The target is an ATPase AAA-type core domain-containing protein from Geminigeraceae.

Target sequence: MGWLTHVYEVEATMKGSREEVADAIREIIKSTKHYALMDNADSLFKRPGDKHDIKHAYLNSVVDPNALLVVGTCTSPLMKFVDDIAFTVISSGDGVTVKGLSVSRIGEGDMFKNKKNIETVLKLLSQKNEMYKASSKKVIRS

Starting binder: DIGALYFILQVSLYYQLRNKLGFSEDEAEKKFYRFVDIVEDNDPVTEDELRALFDAHMAEVRQ

A model of the two together, with the target as the first chain:
Amino acid sequence: MGWLTHVYEVEATMKGSREEVADAIREIIKSTKHYALMDNADSLFKRPGDKHDIKHAYLNSVVDPNALLVVGTCTSPLMKFVDDIAFTVISSGDGVTVKGLSVSRIGEGDMFKNKKNIETVLKLLSQKNEMYKASSKKVIRS
Amino acid sequence: DIGALYFILQVSLYYQLRNKLGFSEDEAEKKFYRFVDIVEDNDPVTEDELRALFDAHMAEVRQ
């Protein structure tokens, strides 16, 4: 058994407006234990001392100026490791495309933590409103 | 400290799920996440409390 990677990225489609879905994701991150919102993506790109950062993965996952961005962190209990998370929401057909990304700040094996970070938000989103259940989901990186 | 113990118990759990109990990757991940959720829900503060949660989960997955 080896350690897993330090990143997890998915793309999902769902119903809803861009603003409604981004707001729902923001609300989930704000209200969920061990998660916290960050003010904007620029703070992720400027922190010295991180072994990994989210900037390259973020740039690879969104290039559309019309994307709404939600950025936050998830801190592991007891161990206190911090992962950075980002969700981008863009209008797509009659609904939205959501890209979720989670990156460990340090360490090379995340023991599924980055996957859990993203999948928890997607689960809570679908529980909040059935229209936000992903009609398709694709793992981009793991 | 309790953080170091938690790390060790997580590694031990996944190893046992895959290599001793023979669960598939998907089933092992589900049972691993359940332990993480249990720890988050119970907020253990001592190593003894954390070990008790681990032992209970091990007993459950061995059924």

All structures and binding effects here come from computational prediction, not measurement.

Y15L may leave the binder about as potent as the starting design, which is our first reference. Y15, in binder helix 1, has no steady contact with the target, whereas leucine reaches target W3. That extra hydrophobic contact apparently adds little, and Y15 stays.

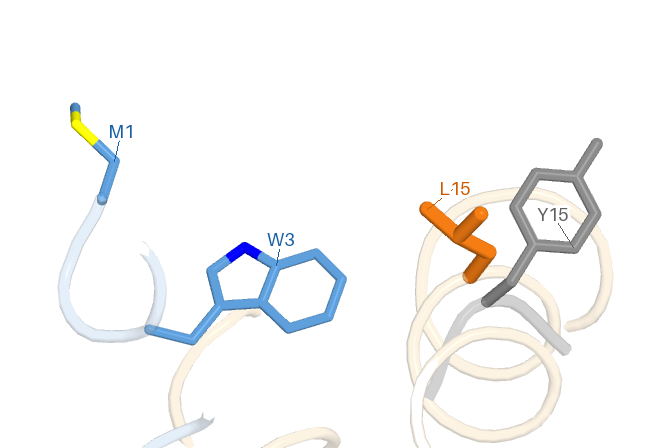
Y15L beside target M1 and W3, with the old side chain in gray, the new one in orange and target residues in blue. In every panel, a dashed line is a polar contact in that particular model; the description keeps to bonds found in a majority of the models.

One would expect the F7I variant to bind about as tightly as the reference. Both side chains rest against target M79 and M111, suggesting that this helix 1 position can do without a ring. Binder Y33 also gains contact with target K115, and binder E40 a salt bridge to target K116, for no net benefit. F7 is retained.

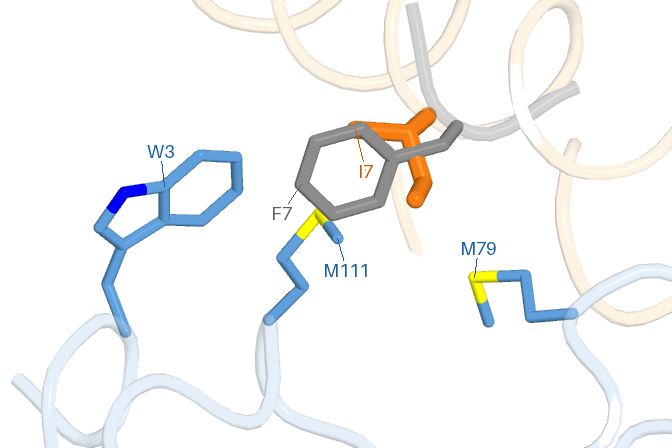
F7I with target W3, M79 and M111.

Q10R is predicted to weaken binding. Q10 in helix 1 lies against target M111, while the arginine variant cannot be placed reliably on the target. A charge may be unwelcome beside methionine, though there are no new contacts to check that against.

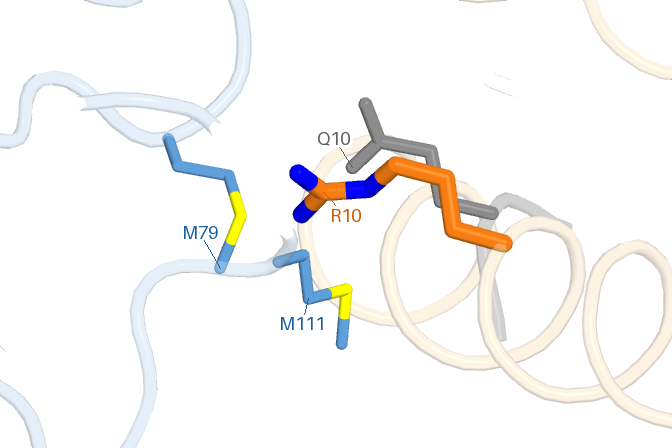
Q10R with target M79 and M111.

Modelled engagement of the target wanes with F7M, Y15R and V39F together. In the reference, binder F7 meets target M79 and M111, binder Y15 has no steady partner, and V39 in binder helix 2 grazes target L78. The variant's binding mode is uncertain, and no single replacement can be blamed.

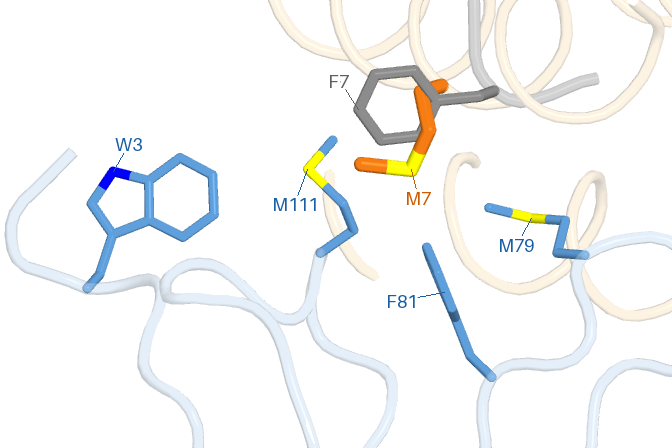
F7M with target W3, M79, F81 and M111.

Q10Y may render the binder less potent than the reference. As with arginine, the glutamine contact with target M111 gives way to an uncertain placement of the binder. Tyrosine is neutral, so bulk may be the problem the two replacements share.

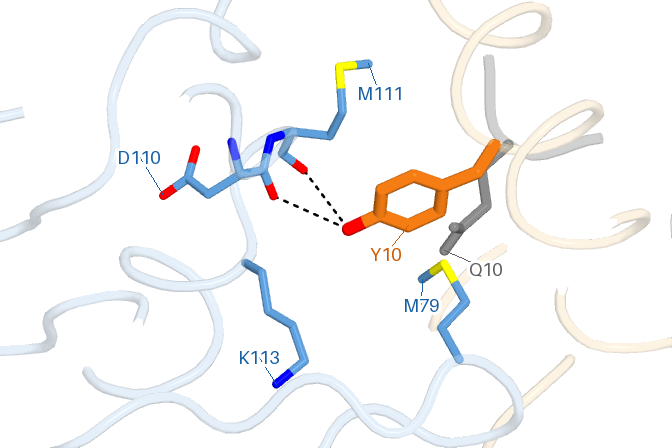
Q10Y with target M79, D110, M111 and K113.

One would expect the E29D variant to bind more weakly than the reference. E29 in helix 2 leans on target F112 and forms a salt bridge with target K115. Aspartate keeps the charge but is a methylene shorter, so reach probably matters, although the variant yields no dependable arrangement to inspect.

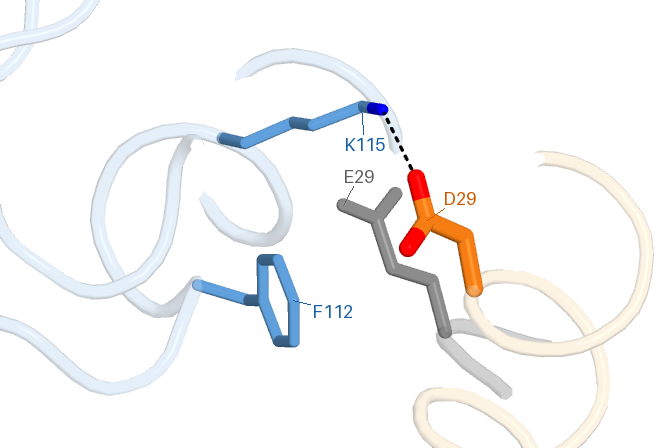
E29D with target F112 and K115.

Combining I2V, Y14F and D37N has essentially no effect on predicted binding. In helix 1, valine preserves the contact with target L78, and phenylalanine keeps target F112 while adding W3. In helix 2, N37 hydrogen bonds to target K116 in place of a salt bridge, and binder E40 picks up a bridge to that lysine, perhaps compensating. The starting design remains the reference.

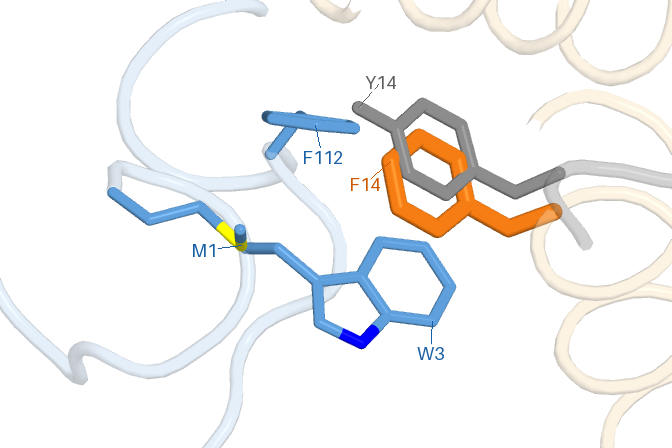
Y14F with target M1, W3 and F112.

Computed engagement intensifies with E40D. E40 in helix 2 lies against target H34 and P77 and has a backbone hydrogen bond to target K33. Aspartate keeps that bond and trades the packing for a salt bridge to K33 and a hydrogen bond to H34. The shorter side chain seems to position its carboxylate better, and this variant becomes the reference.

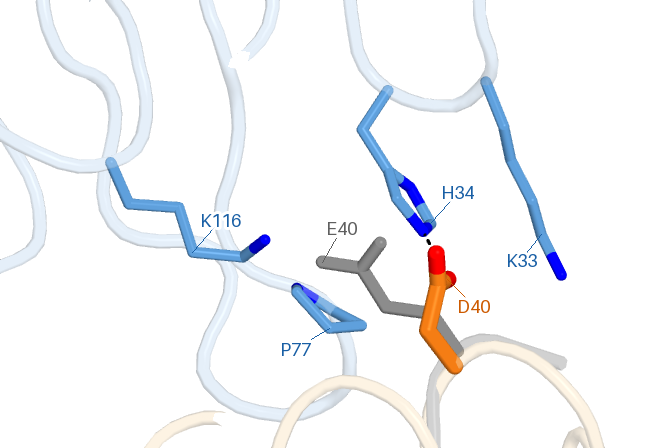
E40D with target K33, H34, P77 and K116.

Y6F, I8V and Q10L, all in helix 1, may together render the binder more potent than the reference. F6 adds target P77 to the existing contacts with L78 and M79, L10 reaches target M79 as well as M111, and position 8 has no steady partner either way. Elsewhere, binder D40 settles against target H34, while binder F32 loses contact with target F112 and binder Y33 loses its hydrogen bond to that residue's backbone. Less polar side chains plausibly suit this methionine-rich patch, and all three replacements are carried forward.

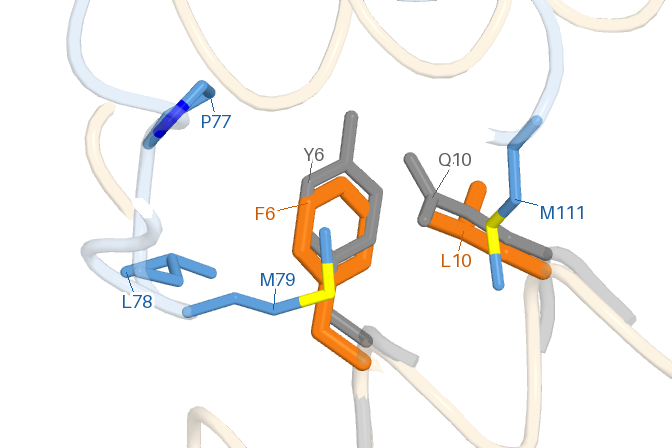
Y6F and Q10L with target P77, L78, M79 and M111.

One would expect the F6Y variant to bind more weakly than the new reference. Restoring the hydroxyl keeps target L78 and M79 but loses P77, while binder Y33 regains its bond to the target F112 backbone. This reversal isolates position 6, suggesting that phenylalanine contributes to the preceding gain.

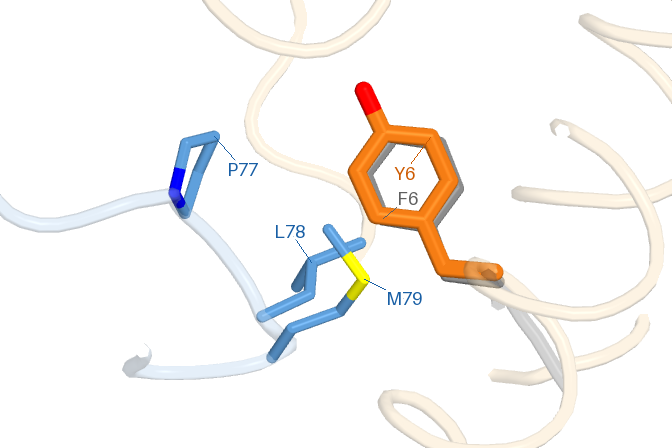
F6Y with target P77, L78 and M79.

F6L weakens predicted binding. Leucine also holds target L78 and M79 without reaching P77. Hydrophobicity alone appears insufficient here, and the shape of a plain aromatic ring may be what fits.

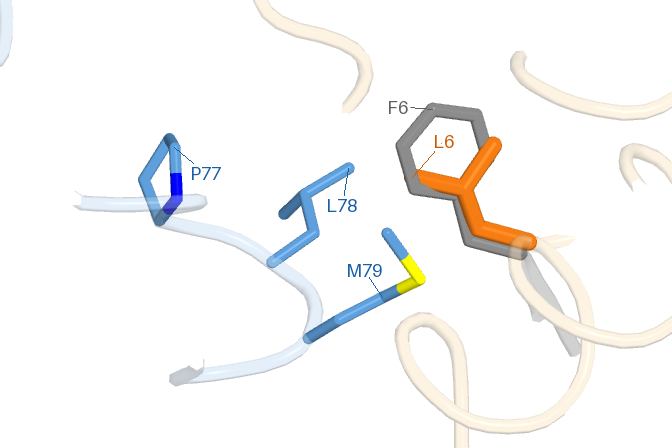
F6L with target P77, L78 and M79.

Modelled engagement wanes sharply with E25P, E29M and D40N, all in helix 2. Position 25 loses its contact with target F112, and proline may also disturb the helix. M29 still lies against target F112 and K115 but cannot form a salt bridge. N40 keeps the hydrogen bonds to target K33 and H34 but loses the packing and the salt bridge. The lost charge pairs are plausible causes, though the effects cannot be separated.

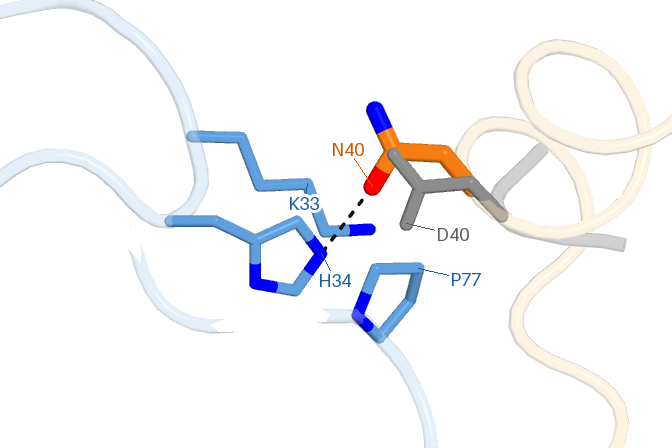
D40N, from the triple replacement, with target K33, H34 and P77.

D40Q may render the binder far less potent than the reference. Glutamine sits much like the original glutamate, against target H34 and P77 with the backbone bond to K33 intact. The K33 salt bridge and H34 hydrogen bond disappear, and binder F32 loses target W3. Being both longer and neutral probably makes glutamine a poor match.

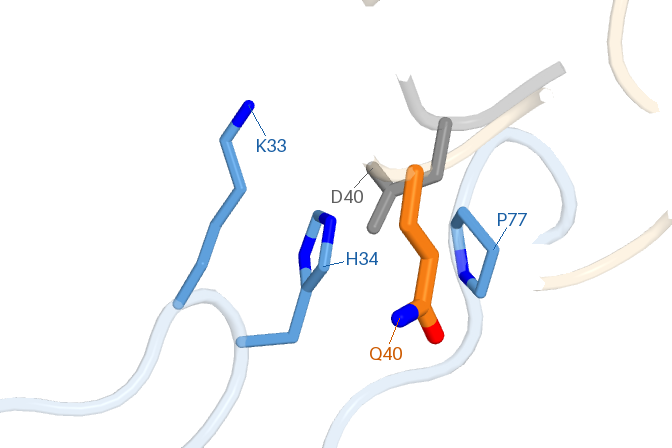
D40Q with target K33, H34 and P77.

One would expect the variant with D37V, V39L and D43W to bind far more weakly than the reference. Binder D37 in helix 2 and D43 in the following loop pair with target K116 and K33 respectively, while binder V39 only brushes target L78. The variant has no trustworthy placement. Swapping two acids for hydrophobic groups beside lysines is a likely cause, but no replacement is tested alone.

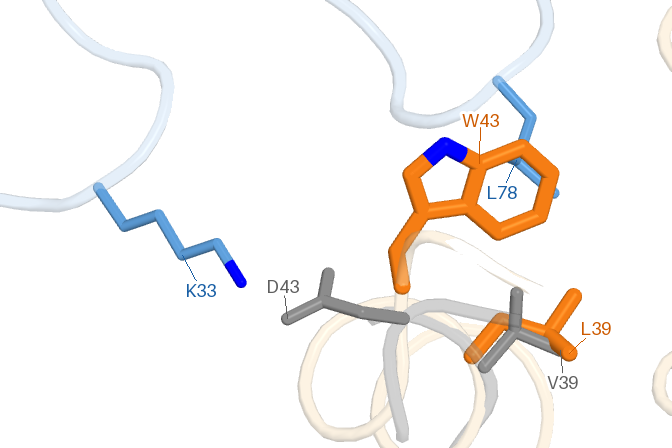
D43W and V39L laid onto the earlier design's pose, with target K33 and L78.

D40N by itself is predicted to weaken binding. Of aspartate's contacts with target K33 and H34, only the backbone bond to K33 survives, although binder F32 and Y33 recover their earlier interactions with target F112. Asparagine is nearly the same size as aspartate, which points to the charge as important. D40 stays.

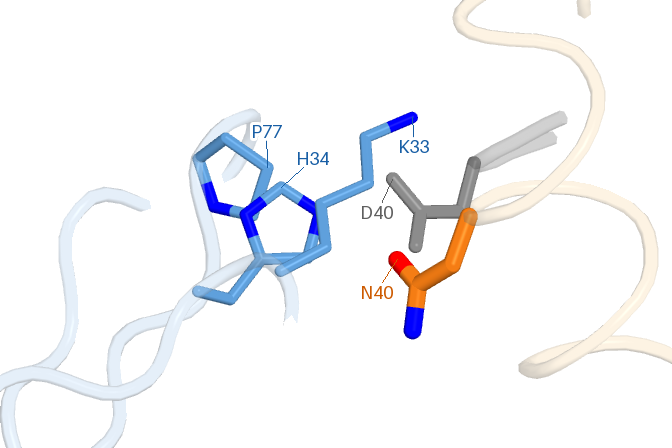
D40N alone with target K33, H34 and P77.

Computed engagement intensifies greatly with Y33N. Y33 in helix 2 rests on target F112 and K116 and, in the current reference, hydrogen bonds to the backbone of target M111 and K113. Asparagine only skims F112 and K116, while binder F32 regains contact with target F112. The contacts do not readily explain so large a gain, though removing the ring might let the target loop sit more comfortably. This variant becomes the reference.

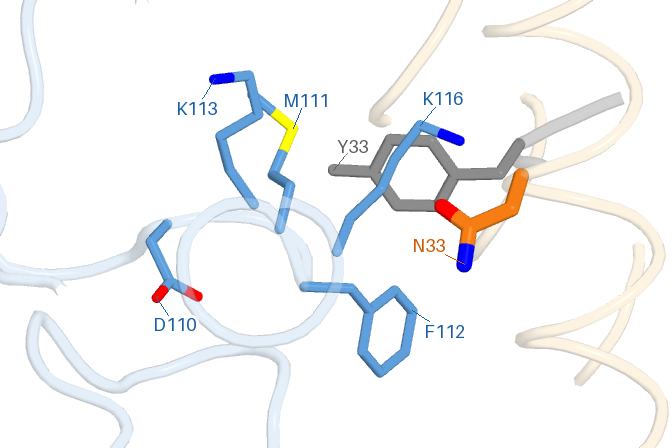
Y33N with target D110, M111, F112, K113 and K116.

F6Y, L10Q and V36M together may render the binder far less potent than the reference. Before and after, position 6 meets target L78 and M79, and position 10 meets target M79 and M111. In helix 2, M36 presses against target K116, which valine hardly reaches, and binder D40 loses its packing against target K33 and H34. Added polarity in helix 1 or crowding by methionine could contribute, but their shares are unknown, and the variant is dropped.

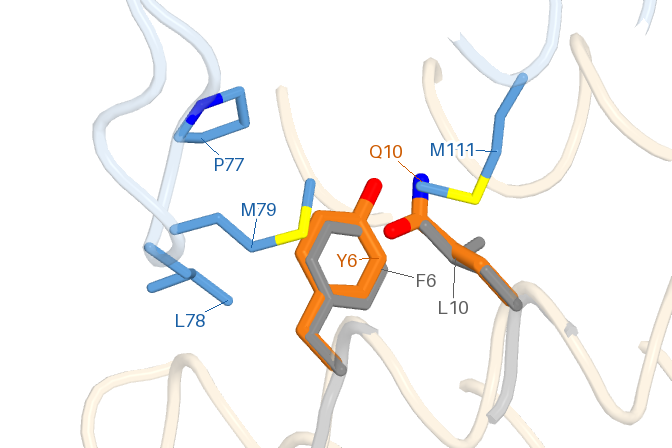
F6Y and L10Q with target P77, L78, M79 and M111.

The best design overall carries Y6F, I8V, Q10L, Y33N and E40D, and is predicted to bind far better than the start.

Final binder: DIGALFFVLLVSLYYQLRNKLGFSEDEAEKKFNRFVDIVDDNDPVTEDELRALFDAHMAEVRQ

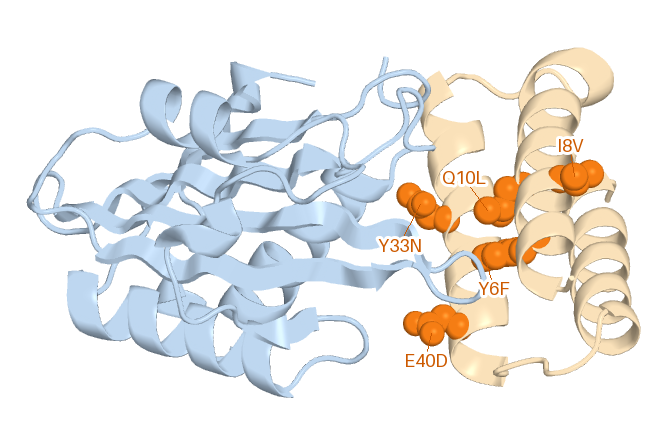
The whole final complex, with the target in pale blue, the binder in pale orange and side chains that differ from the start as orange spheres.

For this target, the predictions favor a hydrophobic face with acidic residues alongside it. Binder I2, F6, F7 and L10 cover target L78, M79 and M111, while binder Y14 and F32 meet target W3 and F112. Position 6 does better with phenylalanine than with tyrosine or leucine, and position 7 tolerates isoleucine. Leucine appears to suit position 10, although it is never tested alone, and arginine and tyrosine are disfavored there.

Among the acids, the predictions favor glutamate at binder position 29 to reach target K115, and the shorter aspartate at position 40 to engage target K33 and H34. Binder D37 and D43 pair with target K116 and K33, with asparagine tolerated at 37 in one combination. At binder position 33, asparagine is strongly preferred to tyrosine despite touching the target less. The changes to avoid, by these predictions, are shortening E29, lengthening or neutralizing D40, and removing several interface acids at once.